The target is a ribosomal protein S18 acetylase RimI-like enzyme from Marinicella.

Target sequence: MNKMKLNDAIPMQLMPCTHQDLIGVFRWFNSEKAVFYWAGPGITYPLQIKRFKTDSKFEKSHSYVLKQGRQLLAFGQIYNRLDHCHLGRLVVSPSFRGQGVGRHLVAALLDEGQRQLGLSDGSLFVLRDNKVAMNLYQKMGFVQAEYPETIPLENCLYLRRTEKPD

Starting binder: MTEEERREVRALNRFMEFLSADFFSIRELERMLARARRLSSDDPLVRRVIRRARRMLEFKRAAA

The two are predicted to dock like this:
């Protein structure tokens, strides 16, 4: 994988994920194992547009890509879960990891959740042991919260973020 | 199946639907599979748990 650098002269924009964008996102995954770790057991490998849309309930979710010009930086989905803008299936392009793209993706998805879903608060699931993601989410104002049913996974945390003017 | 068991199976299917394989340890998957096999084999949701857990175990064991 070739590392690429962000261009500070070009803004990052979140855009609805198109058919062509999905083709680009799929190229980030070169094994069935990688797909499983990104999307879970409900997504079929090899990735194909029509099957992915069915498996992921694409029409019932809001899928976005983060771009800089024509560069595809990241992908994510938002849903209404418990009256929160829930973030899922987040992935940063292997070429752009370690450059703050994840933070921009999360911030942009939360803004989009307010605009498209009328949801000011956000939520997500994260691994307890994922220190990088945990630190990022905490800096963005996410805190651990109780989920209304027992989560059957020891390493899974539910985080919430409330919109704070101050 | 009891109501509690039914609720448990539904929760497992929901979390398997929304979460990546990273969230599921080999130990947890083995426990889930053993548990599901003791329940009704005719229940479609129980069969789905078994199928998905076995598939995840295959990938995780190959990676270990």
């Amino acid at each position: 994988m070739n590392k690429m650098k962000l261009n500070d002269a070009i803004p990052m924009q979140l855009m609805p994920c198109t058919h062509q964008d999905l083709i680009g996102v799929f190229r980030w995954f070169n094994s069935e194992k990688a797909v499983f770790y990104w999307a879970g057991p409900g997504i079929t490998y090899p990735l194909q547009i029509k099957r992915f849309k069915t498996d992921s309930k694409f029409e019932k979710s809001h899928s976005y890509v983060l771009k800089q010009g024509r560069q595809l930086l990241a992908f994510g989905q938002i849903y209404n879960r418990l009256d929160h803008c829930h973030l899922g299936r987040l992935v940063v392009s292997p070429s752009f990891r370690g450059q703050g793209v994840g933070r921009h993706l999360v911030a942009a998805l939360l803004d989009e959740g307010q605009r498209q879903l009328g949801l000011s608060d956000g939520s997500l699931f994260v691994l307890r042991d994922n220190k990088v993601a945990m630190n990022l989410y905490q800096k963005m104002g996410f805190v651990q919260a109780e989920y209304p049913e027992t989560i059957p996974l020891e390493n899974c945390l539910y985080l919430r973020r409330t919109e704070k003017p101050d | 199946m009891t109501e509690e068991e039914r609720r448990e199976v539904r929760a497992l299917n929901r979390f398997m639907e929304f979460l990546s394989a990273d969230f599921f340890s080999i130990r947890e998957l083995e426990r889930m599979l053993a548990r599901a096999r003791r329940l009704s084999s005719d229940d479609p949701l129980v069969r789905r748990v078994i199928r998905r857990a076995r598939r995840m175990l295959e990938f995780k064991r190959a990676a270990a």

Every structure and every change in binding described here is a computer prediction, not a measurement.

## Round 1

Four swaps are made in the binder: phenylalanine 15 to methionine, serine 20 to methionine, arginine 52 to lysine and arginine 55 to lysine. Predicted affinity is much lower, with no reliable bound structure, so the starting design remains the incumbent, the best so far.

In that design, Phe15 lies against target Phe125, Tyr147, Glu149, Ile151 and Pro152, a site a flexible methionine may fill less well. Ser20 hydrogen-bonds to the backbone of target Tyr37, Arg52 touches target Pro41, and Arg55 forms a salt bridge with target Glu32. Any of these could be disturbed.

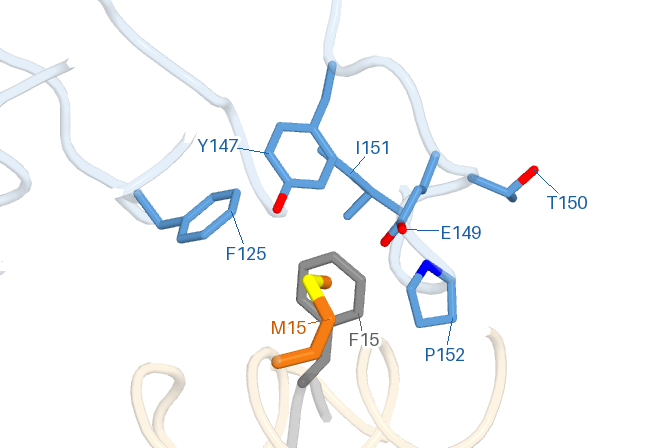
Phenylalanine 15 to methionine beside target Phe125, Tyr147 and Pro152, with the old side chain gray, the new one orange and target residues blue. The close-ups each come from a single predicted structure, whose polar contacts are dashed; the text follows the consensus of the predictions, so the two can differ.

## Round 2

With arginine 6 to glutamine and methionine 32 to phenylalanine, computed binding goes up sharply. This becomes the incumbent.

The contacts do not explain the gain. Position 6 has no steady target contact before or after, and Phe32 does not keep the methionine's contact with target Leu153. Elsewhere, binder Asp22 reaches target Leu127, while binder Arg31 loses its salt bridge to target Glu154.

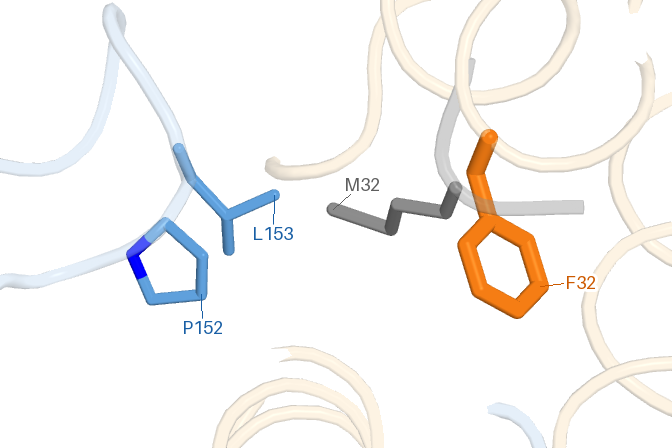
Methionine 32 to phenylalanine, with target Pro152 and Leu153.

## Round 3

Arginine 14 to glutamate and serine 20 to glycine leave predicted binding about the same, and the incumbent stays.

Position 14 trades a salt bridge to target Glu149 for one to target Arg81, though its new negative charge sits near Glu149. Gly20 gives up the serine's hydrogen bond and only grazes target residues 36 to 40. Gains and losses may cancel.

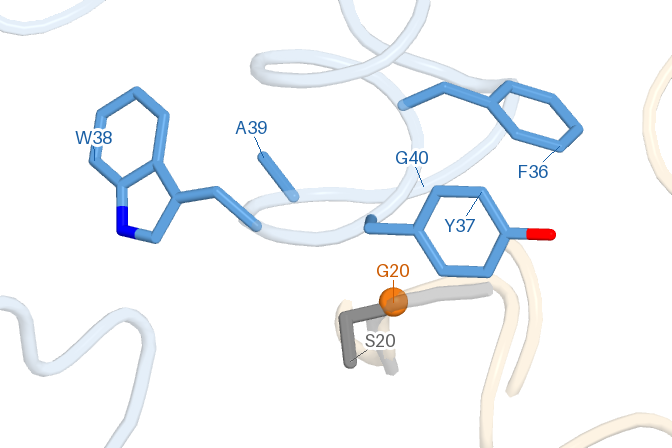
Serine 20 to glycine, with target Phe36 through Gly40.

## Round 4

Next come arginine 14 to lysine, phenylalanine 15 to isoleucine, alanine 21 to leucine and phenylalanine 24 to tryptophan. Predicted binding is far weaker, and the swaps are dropped.

No dependable complex emerges. Isoleucine lacks Phe15's flat ring, while leucine may crowd the spot where Ala21 makes a backbone hydrogen bond with target Phe36. Tryptophan also enlarges the side chain facing target Leu153.

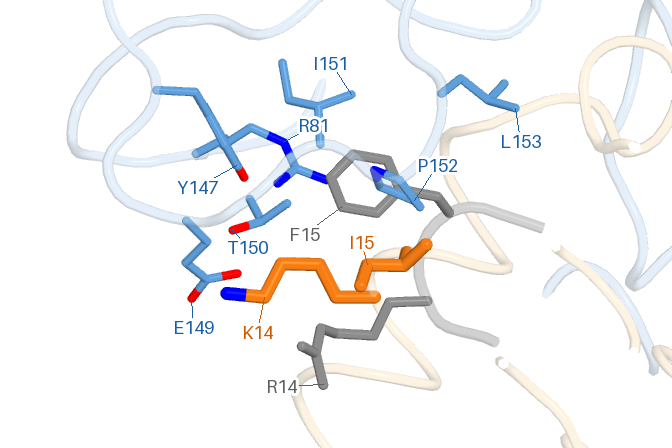
Phenylalanine 15 to isoleucine and arginine 14 to lysine, near target Tyr147, Glu149 and Pro152.

## Round 5

The swaps are phenylalanine 18 to tyrosine, arginine 55 to leucine, phenylalanine 59 to glutamate and lysine 60 to glutamine. Computed binding goes down steeply, leaving the incumbent in place.

The variant's placement is uncertain. Leucine cannot reproduce Arg55's salt bridge to target Glu32, and glutamate puts a like charge where Phe59 rested against that residue and target Phe36. Both changes plausibly hurt.

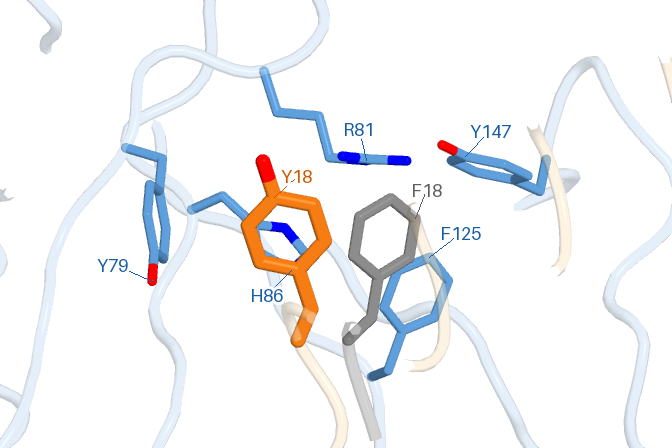
Phenylalanine 18 to tyrosine, with target Tyr79, Arg81 and Phe125.

## Round 6

After serine 20 to arginine and lysine 60 to valine, predicted affinity is much lower. Neither is kept.

No clear binding mode remains. Lys60 only brushed target Tyr37, so suspicion falls on position 20, which nestles against target Tyr37 and Trp38. It accepted glycine but may lack room for arginine.

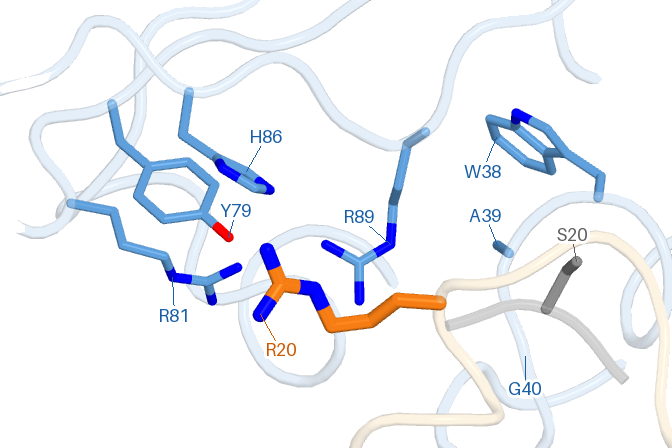
Serine 20 to arginine, overlaid on the earlier design's pose near target Trp38, Arg81 and Arg89.

## Round 7

This round combines arginine 14 to histidine, leucine 19 to arginine, aspartate 22 to serine and lysine 60 to threonine. Predicted binding is much weaker, so the incumbent holds.

The binder finds no settled position. Arginine brings charge to Leu19's nonpolar contact with target Phe125, which is probably costly, and serine may be too short to span target Tyr37 and Leu127 as Asp22 does.

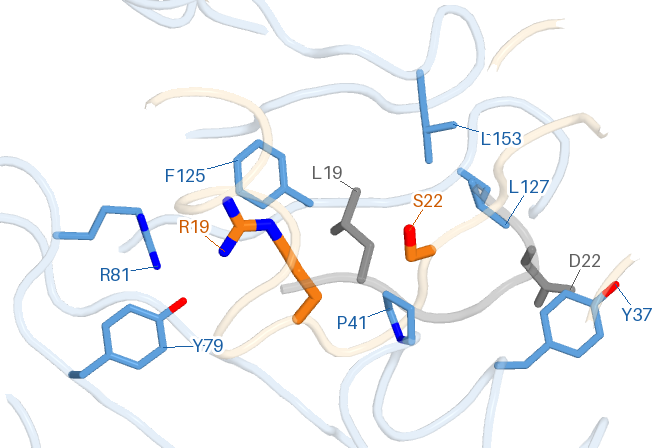
Leucine 19 to arginine and aspartate 22 to serine, with target Tyr37, Phe125 and Leu127.

## Round 8

Leucine 19 to valine, glutamate 28 to glutamine, arginine 31 to lysine and lysine 60 to arginine send computed binding far down. All are discarded.

The swaps are conservative, yet no trustworthy complex results. Valine may fall short of target Phe125. Glu28 touches target Leu153 and hydrogen-bonds to the backbone of target Glu154; glutamine would remove the repulsion from Glu154's side chain but might alter that bond.

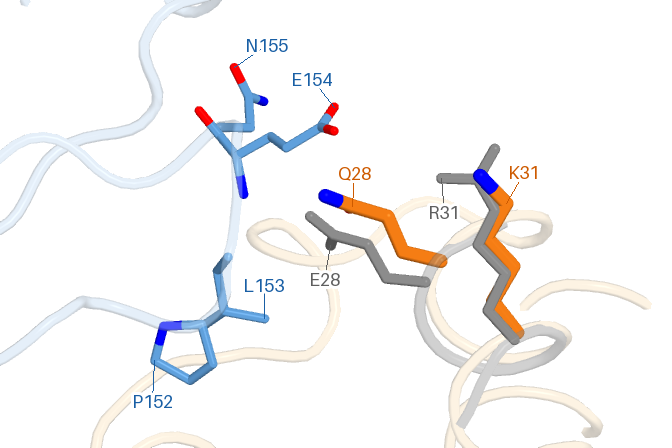
Glutamate 28 to glutamine and arginine 31 to lysine, overlaid on the earlier pose beside target Leu153 and Glu154.

## Round 9

Here the binder takes leucine 19 to tryptophan, alanine 21 to leucine, aspartate 22 to methionine and phenylalanine 23 to tyrosine. Predicted affinity is far lower, and the incumbent is unchanged.

All four enlarge one binder loop, and crowding may explain the lack of a reliable fit. Phe23 sits among target Phe125, Val126, Leu127 and Cys156, nonpolar surroundings that may not satisfy a hydroxyl.

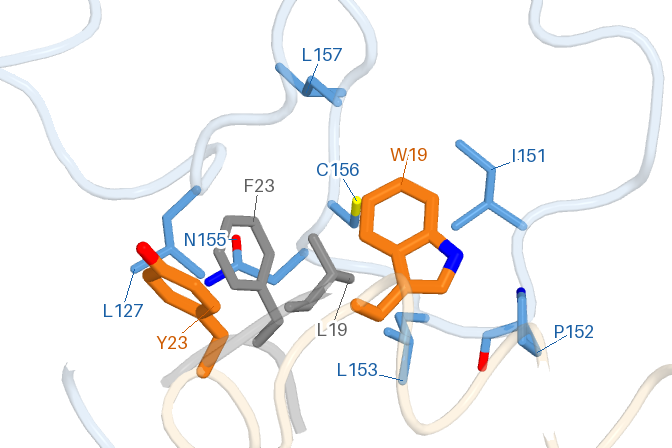
Phenylalanine 23 to tyrosine and leucine 19 to tryptophan, overlaid on the earlier pose near target Leu127, Leu153 and Cys156.

## Round 10

With leucine 12 to isoleucine, phenylalanine 15 to proline, glutamate 28 to aspartate and valine 49 to threonine, computed binding goes down heavily. The set is rejected.

The complex is poorly defined. Proline is the likeliest cause, since it removes Phe15's ring and tends to break helices. The shorter aspartate may also miss the backbone of target Glu154.

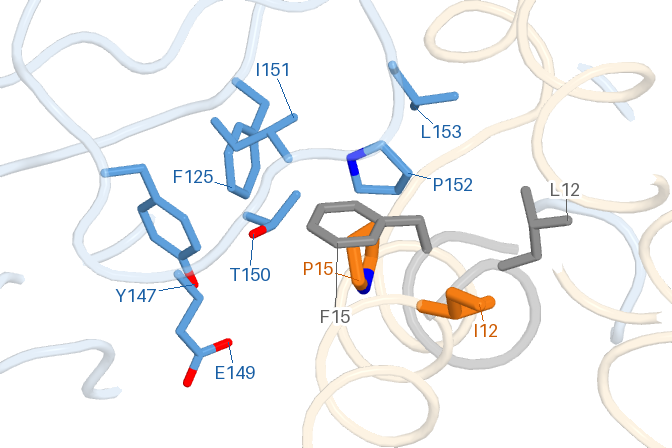
Phenylalanine 15 to proline and leucine 12 to isoleucine, with target Phe125, Tyr147 and Pro152.

## Round 11

Phenylalanine 24 to leucine, methionine 56 to alanine, phenylalanine 59 to leucine and alanine 63 to isoleucine make predicted binding much weaker. The incumbent stays.

No convincing arrangement is found. Binder Met56 and Phe59 both cover target Phe36, and Phe24 covers target Leu153, so shrinking them probably leaves nonpolar surface exposed at two sites.

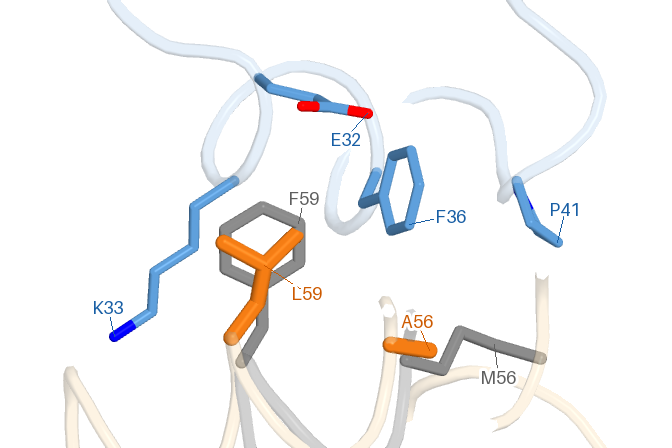
Phenylalanine 59 to leucine and methionine 56 to alanine, overlaid on the earlier pose with target Phe36 and Pro41.

## Round 12

The variant carries alanine 21 to proline, glutamate 28 to asparagine, arginine 52 to glutamine and phenylalanine 59 to leucine. Its predicted affinity is much lower, and it is set aside.

It docks without confidence. Proline has no backbone NH and restricts the chain, so it may disrupt Ala21's hydrogen bond with target Phe36. Glutamine may also lose Arg52's bond to the backbone of target Pro41.

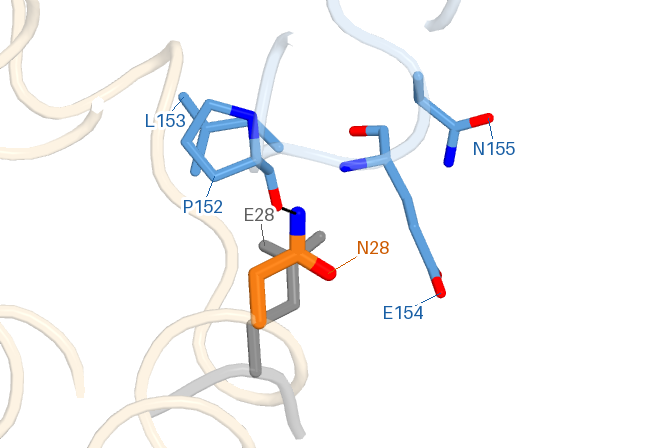
Glutamate 28 to asparagine, with target Pro152 through Asn155.

## Round 13

Under alanine 11 to valine, leucine 19 to methionine, phenylalanine 23 to tyrosine and arginine 27 to valine, computed binding goes far down. Nothing carries forward.

The bound structure is uncertain. Leu19 and Phe23 share target Phe125, and changing both again may spoil their joint fit, although neither swap is tested alone.

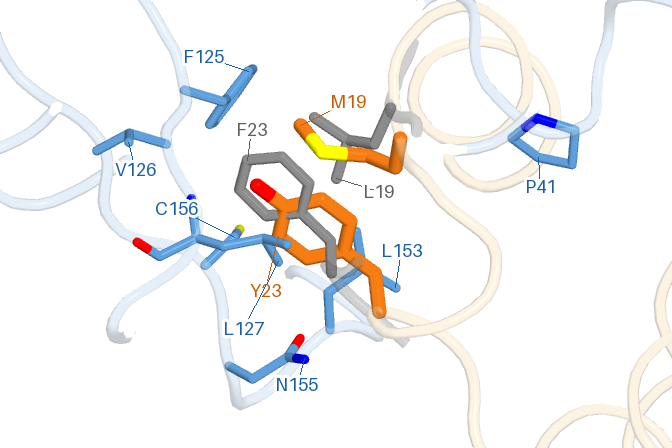
Phenylalanine 23 to tyrosine and leucine 19 to methionine, with target Phe125, Leu127 and Cys156.

## Round 14

Arginine 14 to methionine, phenylalanine 24 to asparagine, arginine 31 to glutamine and methionine 56 to phenylalanine give far weaker predicted binding. The incumbent remains.

No firm placement results. Arg14's bridge to target Glu149 was replaceable in round 3, so likelier causes are a polar asparagine facing target Leu153 or a rigid ring crowding target Phe36 and Pro41.

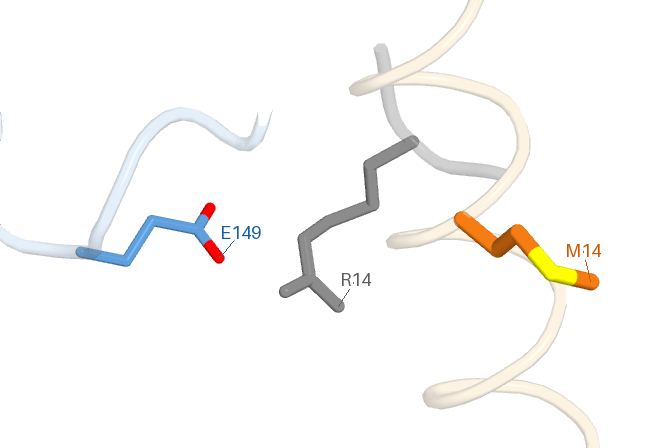
Arginine 14 to methionine, overlaid on the earlier pose beside target Glu149.

## Round 15

The swaps are alanine 11 to isoleucine, arginine 14 to glutamate, phenylalanine 18 to aspartate and serine 20 to glycine. Predicted affinity is higher, and this is the new incumbent.

Phe18 lay against target Arg81 and Phe125; Asp18 instead forms a salt bridge with Arg81 and a hydrogen bond to target Tyr79. Ile11 keeps the alanine's contact with target Pro152 and adds target Glu149. Glu14 has no steady partner, and Gly20 touches only lightly. Those two made no difference together in round 3, which suggests the gain comes from Ile11, Asp18 or both.

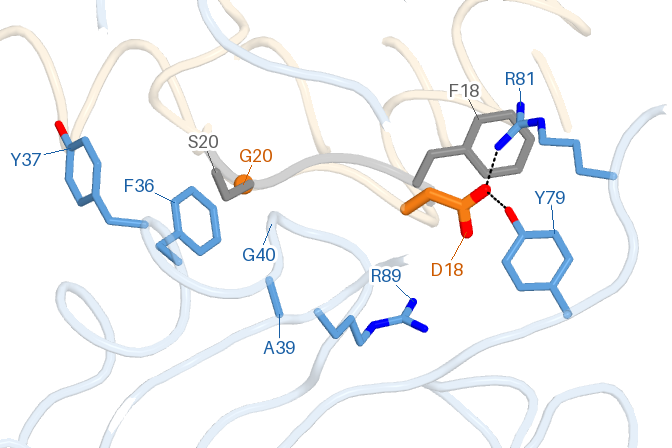
Serine 20 to glycine and phenylalanine 18 to aspartate, with target Tyr37, Tyr79 and Arg81.

## Round 16

Methionine 16 to leucine, alanine 36 to leucine, arginine 52 to leucine and methionine 56 to leucine make computed binding go up. The variant takes over as incumbent.

Leu52 and Leu56 retain the contacts with target Pro41, and Leu56 also that with target Phe36. Leu16 loosens its contact with Pro41, while binder Leu36 has no steady target contact. Elsewhere, binder Glu14 pairs with target Arg81 and binder Phe32 reaches target Pro152, which Ile11 releases. The leucines may suit this nonpolar patch or steady the helices, but none can be credited alone.

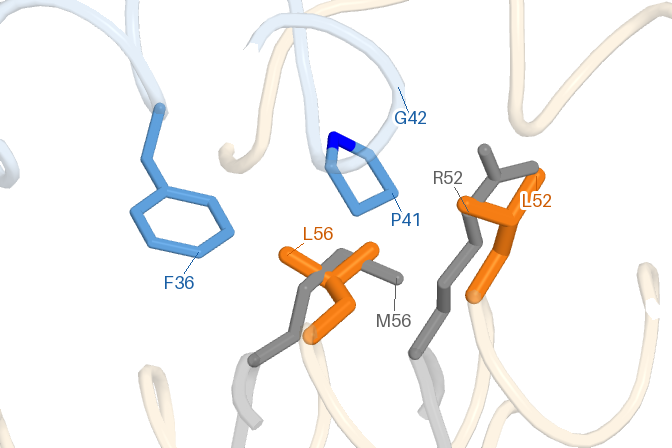
Methionine 56 to leucine and arginine 52 to leucine, with target Phe36, Pro41 and Gly42.

## Round 17

With leucine 16 to glutamate, glycine 20 to threonine, glutamate 28 to methionine and arginine 55 to isoleucine, predicted binding is much weaker. The incumbent is retained.

No reliable complex forms. Isoleucine can make neither Arg55's salt bridge to target Glu32 nor its hydrogen bond to the backbone of target Pro41. Methionine removes Glu28's carboxylate, and branched threonine may crowd position 20.

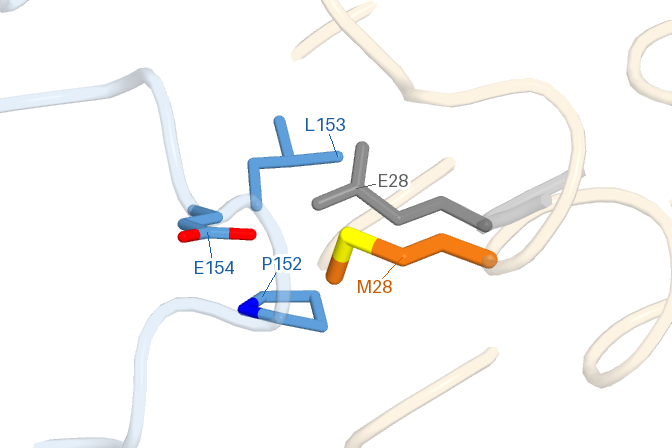
Glutamate 28 to methionine, overlaid on the earlier pose with target Pro152, Leu153 and Glu154.

## Round 18

After glutamate 17 to asparagine, glutamate 28 to asparagine, phenylalanine 32 to isoleucine and alanine 63 to asparagine, predicted affinity is far lower. These swaps are dropped.

Asn17 keeps a backbone hydrogen bond to target Arg89 but loses the salt bridge to target Lys57. Asn28 bonds to the backbone of target Pro152, giving up target Leu153 and Glu154. Ile32 loses the ring's contacts with Pro152 and Leu153. The losses probably add up.

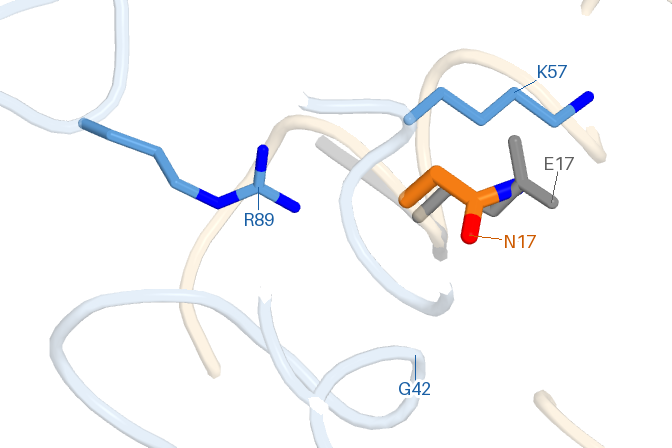
Glutamate 17 to asparagine, with target Gly42, Lys57 and Arg89.

## Round 19

Arginine 7 to tyrosine, isoleucine 11 to arginine, leucine 19 to isoleucine and phenylalanine 59 to valine bring computed binding sharply down. The incumbent stands.

The model cannot place this variant with confidence. Both residues touching target Glu149 change, isoleucine reshapes the contact with target Phe125, and valine is probably too small to replace Phe59 across target Lys33, Phe36 and Tyr37.

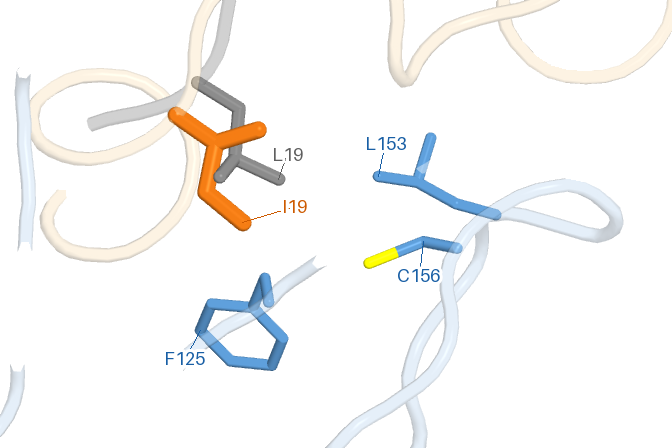
Leucine 19 to isoleucine, with target Phe125, Leu153 and Cys156.

## What the target wants

The best design is that of round 16, which carries the swaps from rounds 2, 15 and 16. Its predicted binding is far stronger than the starting binder's, and its interface is modelled with confidence.

Final binder: MTEEEQREVRILNEFLEDLGADFFSIRELERFLARLRRLSSDDPLVRRVIRLARRLLEFKRAAA

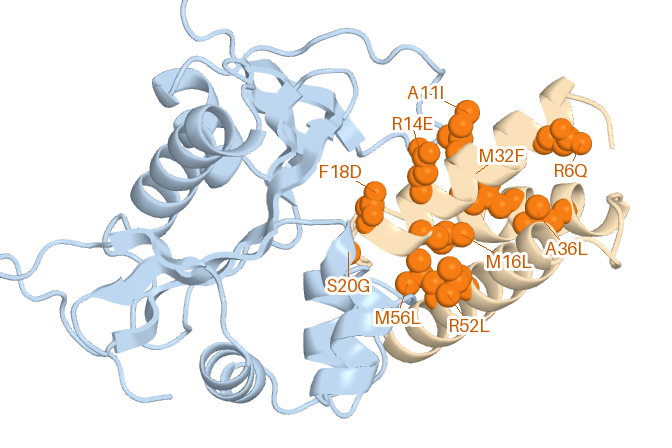
The whole final complex, with the target pale blue, the binder pale orange and side chains that differ from the start as orange spheres.

The predictions favor nonpolar cover on two target patches. Around target Phe125 and Leu153, that means phenylalanines at binder positions 15, 23, 24 and 32, with leucine at 19. Around target Phe36, Tyr37 and Pro41, it means Ala21, Leu52, Leu56 and Phe59, with a small residue at 20.

They also favor matched polar partners: binder Glu14 and Asp18 for target Arg81, Glu17 for target Lys57, Arg55 for target Glu32, and Glu28 for the backbone of target Glu154.

They disfavor enlarging loop positions 19 to 23, placing proline at 15 or 21, shrinking the phenylalanines named above, and removing the charge at 28 or 55. Because every round changes several residues, these preferences are inferred from combinations.